A nanobody against a Nakamurella glutaredoxin family protein

Our target is a glutaredoxin family protein from Nakamurella, possibly a single domain of it: MTLFTRTGCHLCEDARRVVAQVSADCGEMWREVDVDDDPEDRAEYGDLVPVVLVDDVVHGYHTVEAAALRAALGY

Our starting binder is a nanobody of 120 residues: QVQLQESGGGLVQAGGSLRLSCAASGSGLNIELMGWYRQAPGKQRELVAHSFIDGTTYYADSVKGRFTISRDNAKNTVYLQMNSLKPEDTAVYYCNALVEGGGGEYQVYWGQGTQVTVSS

In silico complex, binder last:
């Protein structure tokens, strides 16, 4: 899983908690990427954060639910 | 490599209390989330409680009001205070930790488990 975030993003805090919870429950690795660290990421995802990717495919943005994320990971 | 060690399990009478501890070993650890899970014989492992680095906590409905999770970030240690114990709480209790490595990558590590037995 990949979670794109931005400093000062309130929705990103909630999404991080959901991703972290699903990761801890399922044993799935993930990485967090600040969109402002790369101009291409900023251009693509900057206005959509938080963005969750599963297998490099957008699963969701703005909000994410634990049950839907578990199902997308095959759990 | 992060290693987790649980302690504080044992045999206790119904209505009694136990306090579990779990210490993560390693230097410079960034632990986003520490949690307690339990597995009873013949059942799937279930979440008991989580504690996030920012102090946010979550509890399973079956333990809410009886169990309290706390953590000491300076010691990389999480605790589970278990009060009003019931025979249904009998299980192996596992600690886990979600640890951030370099480059924003997060991985899960598990402890070996500690047995909690609540006698009626």
């Amino acid at each position: 899983m990949t979670l794109f975030t931005r400093t000062g993003c309130h929705l990103c805090e909630d999404a991080r908690r959901v991703v972290a919870q699903v990761s801890a429950d399922c044993g799935e690795m993930w990485r967090e990427v600040d969109v402002d660290d790369d101009p291409e990421d900023r251009a693509e995802y900057g206005d959509l954060v938080p963005v969750v990717l599963v297998d490099d495919v957008v699963h969701g943005y703005h909000t994410v639910e634990a049950a839907a994320l578990r199902a997308a990971l095959g759990y | 490599q992060v290693q987790l060690q649980e302690s504080g399990g044992g045999l206790v009478q119904a209505g009694g209390s136990l306090r579990l501890s779990c210490a993560a070993s390693g230097s410079g650890l960034n632990i986003e989330l520490m949690g307690w899970y339990r597995q009873a014989p013949g059942k799937q492992r279930e979440l008991v409680a989580h504690s996030f680095i920012d102090g946010t906590t979550y509890y399973a409905d079956s333990v809410k009001g009886r169990f309290t999770i706390s953590r000491d970030n300076a010691k990389n240690t999480v605790y589970l205070q278990m009060n009003s114990l019931k025979p249904e709480d009998t299980a192996v209790y596992y600690c886990n930790a979600l640890v951030e490595g370099g480059g924003g990558e997060y991985q899960v590590y598990w402890g070996q488990g500690t047995q909690v037995t609540v006698s009626s």

The site on the target combines a helical stretch from Arg16 to Asp25, a loop from Gly27 to Met29, and a strand from Trp30 to Glu32. The nanobody meets the helix with CDR1, CDR2, part of CDR3 and framework Tyr37, and also lays CDR3 alongside the strand. Numbering is sequential along each chain, with no antibody scheme, and since both chains have a Glu32, I will always say whose I mean.

Nothing here is measured: the structures are predictions, and every statement about binding is inferred from them. Each mutant is built from and compared with the best design so far, which I call the parent.

1. We begin in CDR3, changing Tyr106 to Arg. The tyrosine lies against the target's Trp30, and their backbones share a hydrogen bond. My guess from the models is that this change greatly weakens binding, so the parent stays. The mutant has no reliable placement on the target. Arginine could make the same backbone bond, so the likely trouble is its flexible, charged side chain, a poor substitute for a ring beside tryptophan.

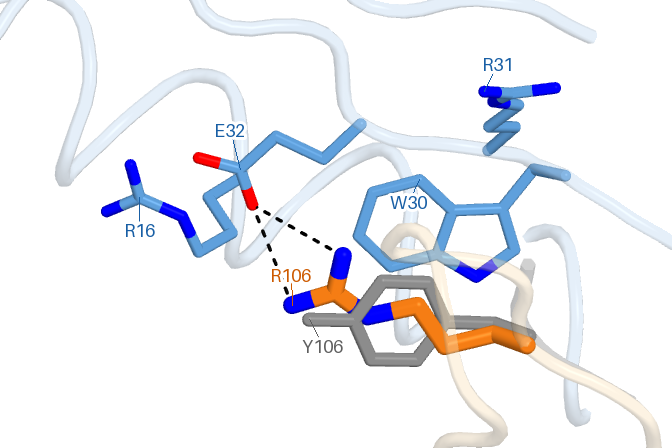
Tyr106 to Arg near the target's Arg16, Trp30, Arg31 and Glu32, with the old side chain gray, the new one orange and target residues blue. Here and below, any dashes link polar atoms that lie close in one sampled model; the discussion ignores those that don't recur across predictions.

2. Next we pair Leu33 to Tyr, in CDR1, with Tyr106 to Asn. The leucine rests on the target's Ala20, and the tyrosine on its Trp30. Once these changes are made, the binder is predicted to grip far more loosely than the parent, which we keep. No dependable complex emerges. A larger ring may crowd the helix, and a small amide may leave Trp30 uncovered, but we cannot separate the two.

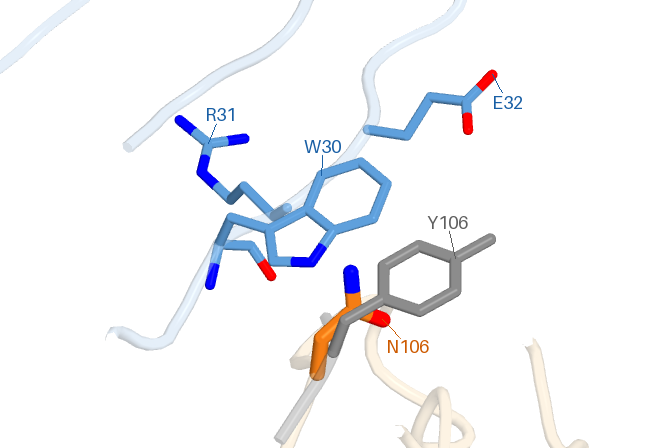
Tyr106 to Asn, laid onto the parent's pose, with the target's Trp30, Arg31 and Glu32.

3. Now take Leu33 to Ala with Gly103 to Ile. Leu33 covers the target's Ala20, while Gly103, in CDR3, only grazes the target's Glu32. The pair is computed to be highly unfavorable for binding, and we drop it. The models cannot settle on a docking position. Alanine may leave a gap over the helix, or branched isoleucine may restrict a loop that needs glycine's freedom.

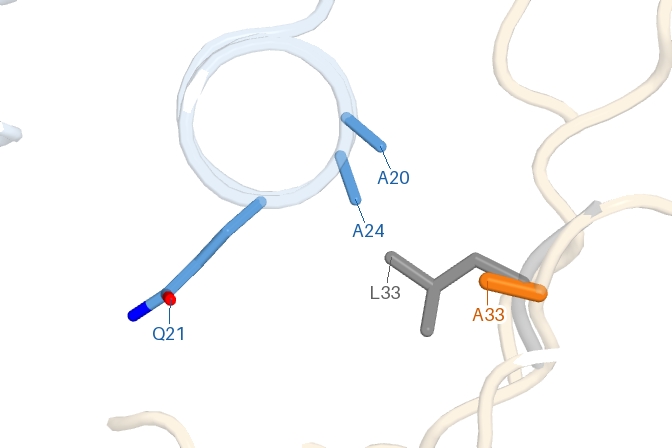
Leu33 to Ala, laid onto the parent's pose, with the target's Ala20, Gln21 and Ala24.

4. In CDR2 we change Thr56 to Ile, where the threonine just brushes the target's Arg17. My guess from the models is that this strengthens binding, and the mutant becomes the parent. Isoleucine now presses against Arg17. Arginine has a hydrocarbon stem beneath its charged tip, and a larger nonpolar neighbor plausibly covers more of it in this setting.

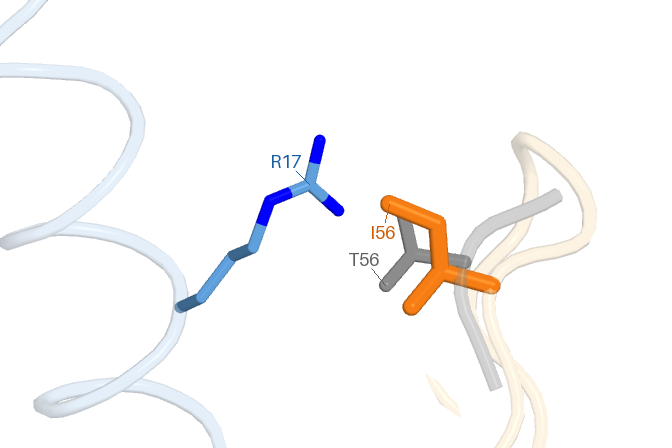
Thr56 to Ile beside the target's Arg17.

5. Staying in CDR2, we change Phe52 to Trp. The phenylalanine also leans on the target's Arg17. With this change, the binder is expected to grip about as tightly as the parent, so we keep phenylalanine. Tryptophan holds on to Arg17 and reaches the target's Ala20, but the binder's Ile56 loses its contact with Arg17. The gain and the loss may simply cancel.

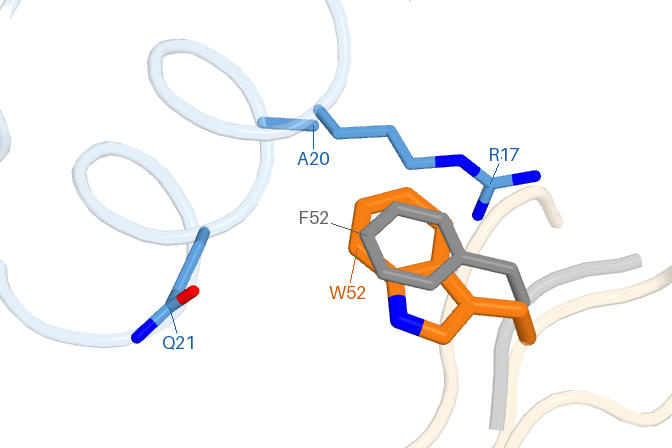
Phe52 to Trp with the target's Arg17, Ala20 and Gln21.

6. Back in CDR3, we change Leu98 to Val. The leucine touches the target's Ala20 and Trp30, spanning helix and strand. This change is predicted to be favorable for binding, and we carry it forward. Valine keeps Trp30 and trades Ala20 for Ala24. Elsewhere, the binder's Glu32 picks up the target's Arg16, and its Val108 picks up Ser23. The shorter side chain may let the surrounding loops sit closer.

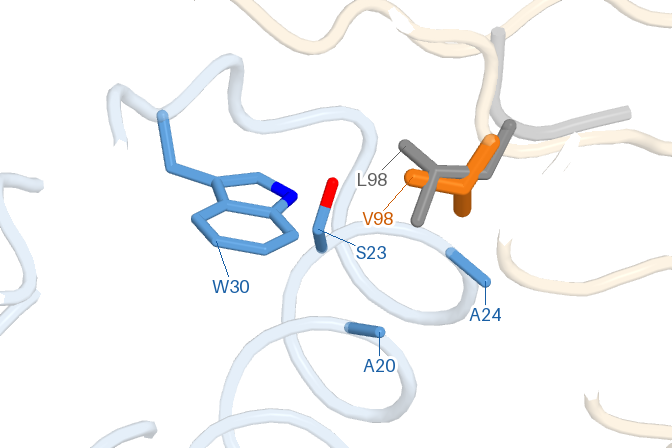
Leu98 to Val among the target's Ala20, Ser23, Ala24 and Trp30.

7. With Ile56 and Val98 in the parent, we change Phe52 to Leu, replacing the ring that lies against the target's Arg17. My guess from the models is that this sharply weakens binding, so we leave it behind. The binding arrangement becomes uncertain. Leucine is still hydrophobic, which suggests that Arg17 needs a flat aromatic face, a good partner for a positive charge.

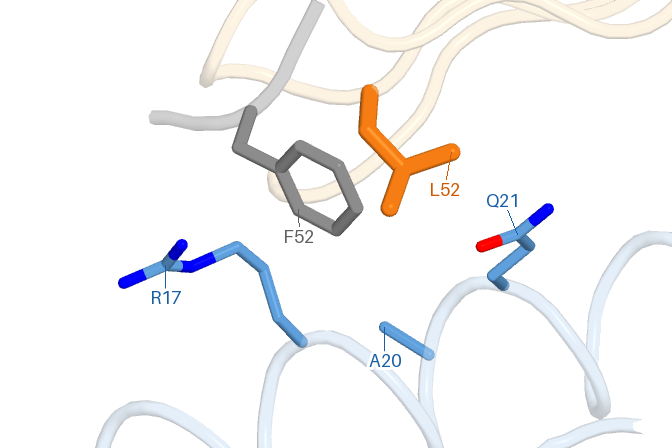
Leu52 in place of Phe52, with the target's Arg17, Ala20 and Gln21.

8. At that same contact with the target's Arg17, we try Phe52 to Glu. Once this change is made, the binder is predicted to hold on far more loosely, and the parent stands. There is no trustworthy pose in which to look for a salt bridge. The binder's Asp54 already pairs with Arg17, so a second acid may add little while sacrificing the ring.

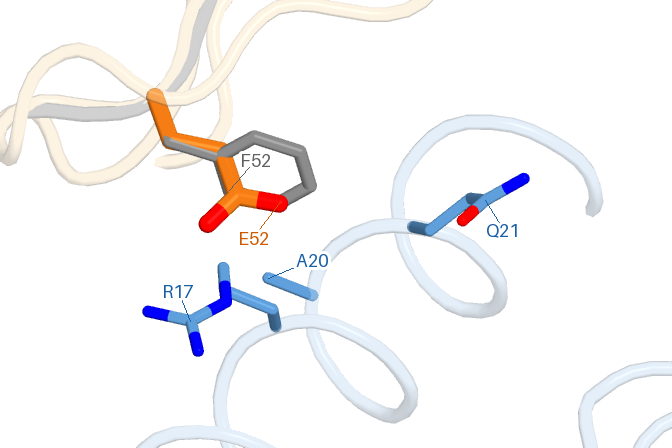
Phe52 to Glu, laid onto the parent's pose, with the target's Arg17, Ala20 and Gln21.

9. Here we combine Tyr106 to Ser with Val108 to Ala. The tyrosine lies along the target's Trp30, and the valine sits against Ser23, Ala24 and Gly27, where the helix ends. The combination is computed to be very unfavorable for binding, and we discard it. The nanobody finds no well-defined seat. Both changes shrink a contacting side chain, so either or both could leave CDR3 with too little surface.

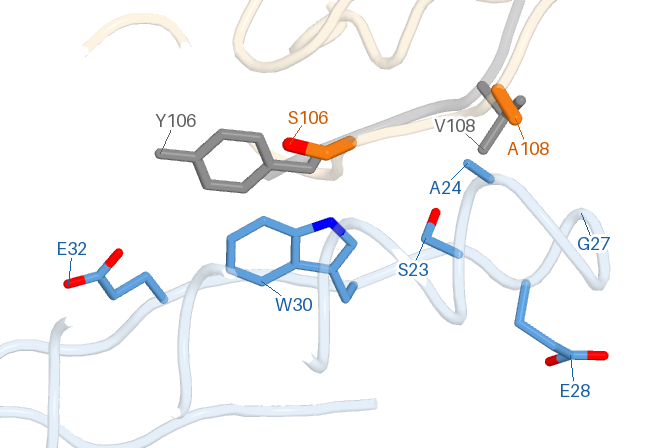
Tyr106 to Ser and Val108 to Ala, with the target's Ser23, Ala24, Gly27 and Trp30.

10. Now we change Asn96 to Leu. This CDR3 asparagine makes a hydrogen bond to the backbone of the target's Ala24. My guess from the models is that the change weakens binding, so asparagine stays. Leucine touches Ala24 but cannot form that bond, and the binder's Val98 loses contact with the target's Trp30. Similar bulk apparently does not replace the polar link.

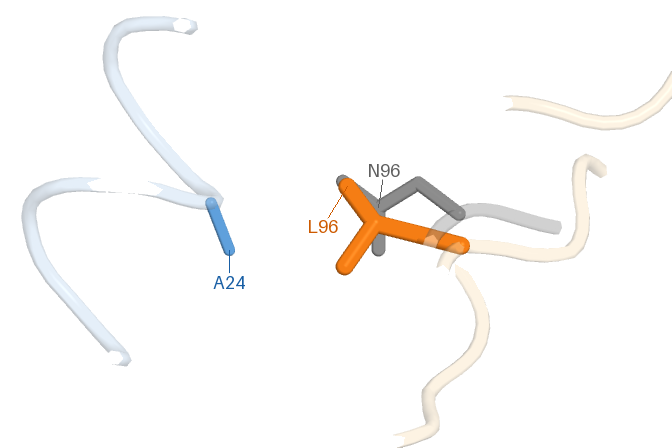
Asn96 to Leu beside the target's Ala24.

11. We then try Asn96 to Gly, at the same link to the target's Ala24 backbone. With glycine in place, the binder is expected to grip more loosely than the parent, which we retain. Glycine makes no lasting contact with the target. Two very different replacements both give up the hydrogen bond, making it the likeliest explanation for both results.

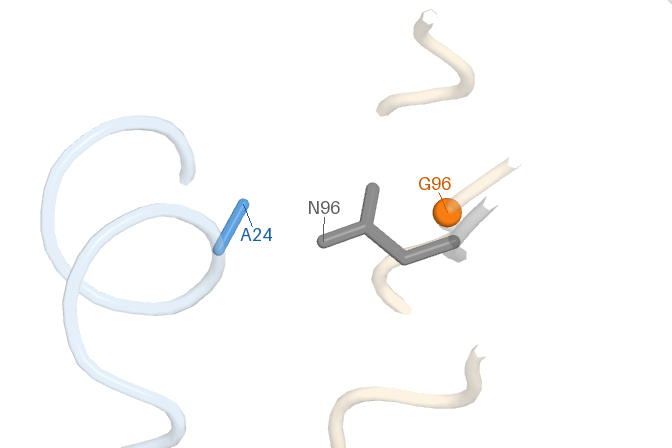
Asn96 to Gly beside the target's Ala24.

12. This mutant combines Phe52 to Tyr with Tyr106 to Leu, changing the rings that meet the target's Arg17 and Trp30, respectively. The pair is predicted to be strongly unfavorable for binding, and the parent stays. The models offer no convincing complex. Losing the ring at 106 would fit the earlier mutants, but the added hydroxyl at 52 could also contribute.

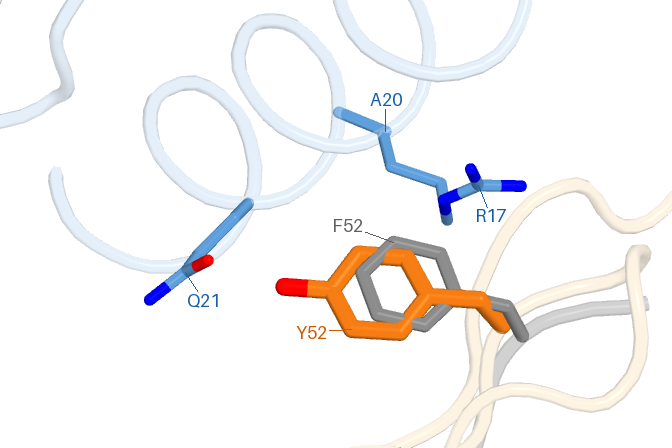
Phe52 to Tyr, laid onto the parent's pose, with the target's Arg17, Ala20 and Gln21.

13. Next come Asp54 to Thr and Val108 to Ile. The aspartate forms a salt bridge with the target's Arg17, and the valine nestles against Ser23, Ala24 and Gly27. My guess from the models is that together they greatly weaken binding, so neither is kept. The binder's position is left unresolved. Threonine cannot supply the negative charge, and isoleucine may crowd the end of the helix; either could be responsible.

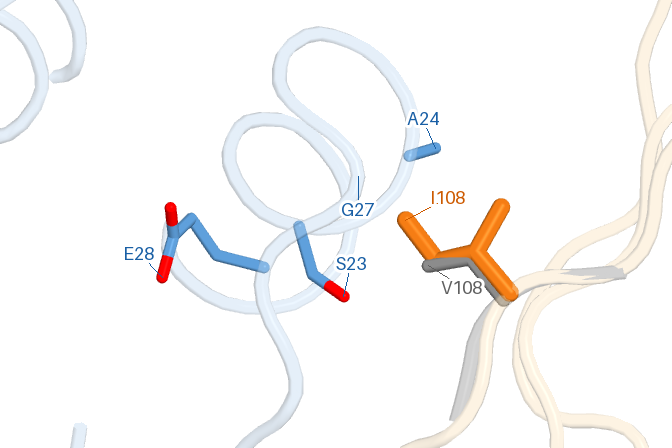
Val108 to Ile, laid onto the parent's pose, with the target's Ser23, Ala24, Gly27 and Glu28.

14. We change the binder's Glu32 to Asp, along with Gly104 to Ser. That CDR1 glutamate rests against the target's Arg16, while Gly104 shares a backbone hydrogen bond with the target's Glu32. Once both changes are made, the predicted grip is looser than the parent's, and we move on without them. Serine keeps the bond and adds contact with the target's Glu32, but aspartate only skims Arg16, Ala20 and Trp30. The shorter acid may lack reach, though serine could also strain the loop.

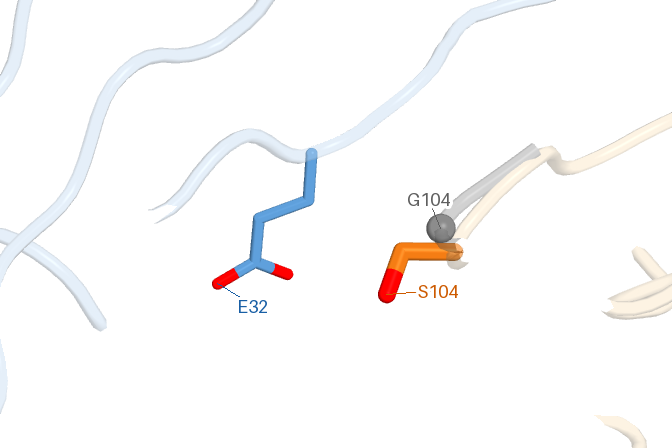
Gly104 to Ser beside the target's Glu32.

15. Now we combine Phe52 to Trp with Glu105 to Ile. The phenylalanine leans on the target's Arg17, and in this parent the glutamate has only glancing contact with Met29, Trp30 and Arg31. The pair is predicted to be favorable for binding, and this mutant becomes the parent. Tryptophan lies against Arg17 and Gln21 and hydrogen-bonds to the Arg17 backbone, while isoleucine settles against Arg31. Both may help. Tryptophan alone was about neutral, but that was before Val98, so we cannot assign the gain to isoleucine.

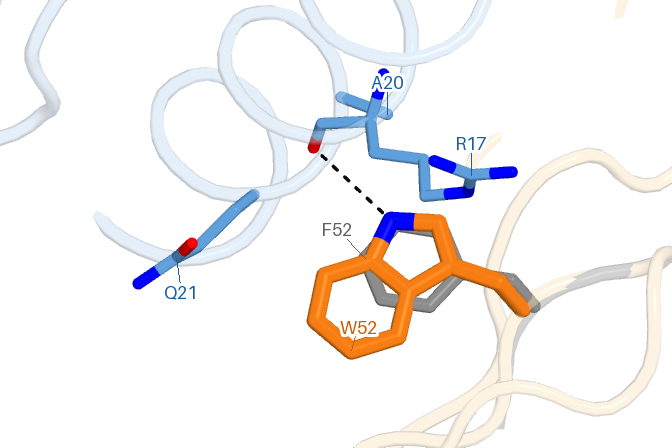
Phe52 to Trp in this double mutant, with the target's Arg17, Ala20 and Gln21.

16. From this parent we change Ile56 to Ser, where isoleucine presses on the target's Arg17. My guess from the models is that binding is essentially unchanged, so isoleucine remains. Serine makes only faint contact with Arg17. Perhaps, with Trp52 now holding that arginine, the extra cover from position 56 matters less than it did earlier.

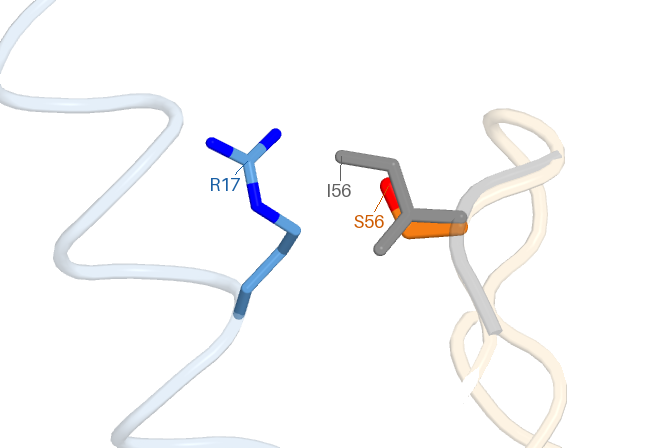
Ile56 to Ser beside the target's Arg17.

17. We pair Gly103 to Asp with Tyr106 to Gln. The glycine brushes the target's Arg31 and Glu32, and the tyrosine meets Trp30 through both backbone and side chain. With these changes, the binder is expected to grip more loosely, and the parent stays. Aspartate makes no sustained contact, while glutamine preserves both interactions with Trp30. So this parent can dock without a ring at 106. The cost may come from glutamine's smaller surface, or from placing an acid near the target's Glu32.

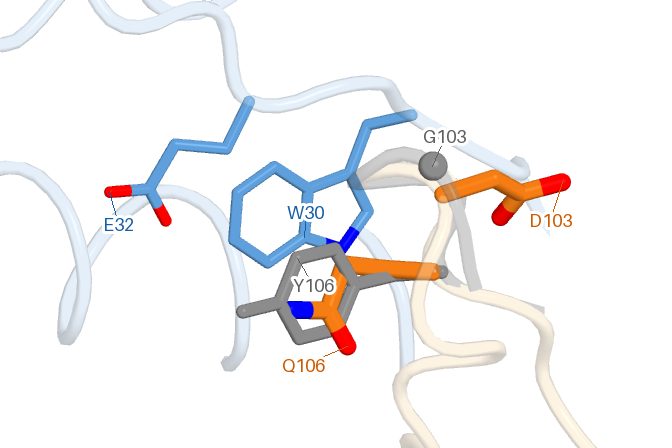
Tyr106 to Gln and Gly103 to Asp, with the target's Trp30 and Glu32.

The best design overall is mutant 15, which carries Phe52 to Trp, Thr56 to Ile, Leu98 to Val and Glu105 to Ile. It has a well-defined modelled interface and is predicted to bind far better than the starting design: QVQLQESGGGLVQAGGSLRLSCAASGSGLNIELMGWYRQAPGKQRELVAHSWIDGITYYADSVKGRFTISRDNAKNTVYLQMNSLKPEDTAVYYCNAVVEGGGGIYQVYWGQGTQVTVSS

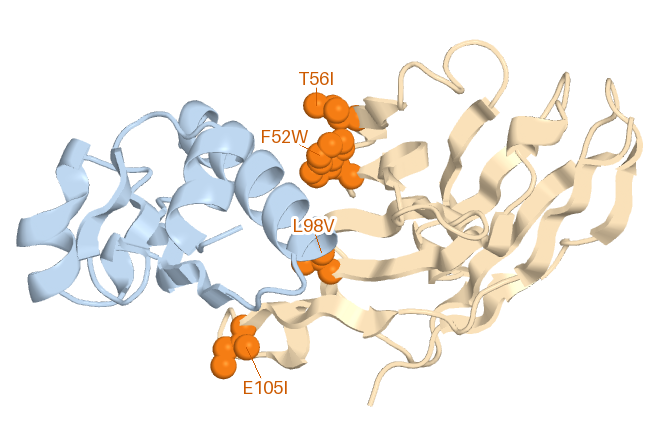
The whole final complex, with the target pale blue, the binder pale orange and the side chains that differ from the start as orange spheres.

So what does this target want? At its Arg17, the predictions favor an aromatic ring at binder position 52, either phenylalanine or tryptophan, and disfavor leucine and glutamate. The best design also keeps the Asp54 salt bridge, while isoleucine at 56 helps in one setting and seems dispensable in another. Further along the helix, the predictions favor Asn96 for its hydrogen bond to the target's Ala24 backbone, and compact valine over leucine at 98, between Ala24 and Trp30.

Along the target's strand, the favored design pairs the backbones of Gly104 and Tyr106 with the target's Glu32 and Trp30, and sets nonpolar Ile105 against Arg31. Tyrosine is the safest choice at 106, since every mutant replacing it is predicted to bind worse, although only arginine is tried alone.

The binder's Glu32, Leu33, Gly103, Gly104, Asp54 and Val108 are changed only in pairs, so keeping them is prudent but less firmly supported. Its Tyr37 and His50, which meet the target's Asp25 and Gln21, are untested. Above all, the predictions favor preserving the rings at 52 and 106 and the amide at 96, and making gains through closer fit around them.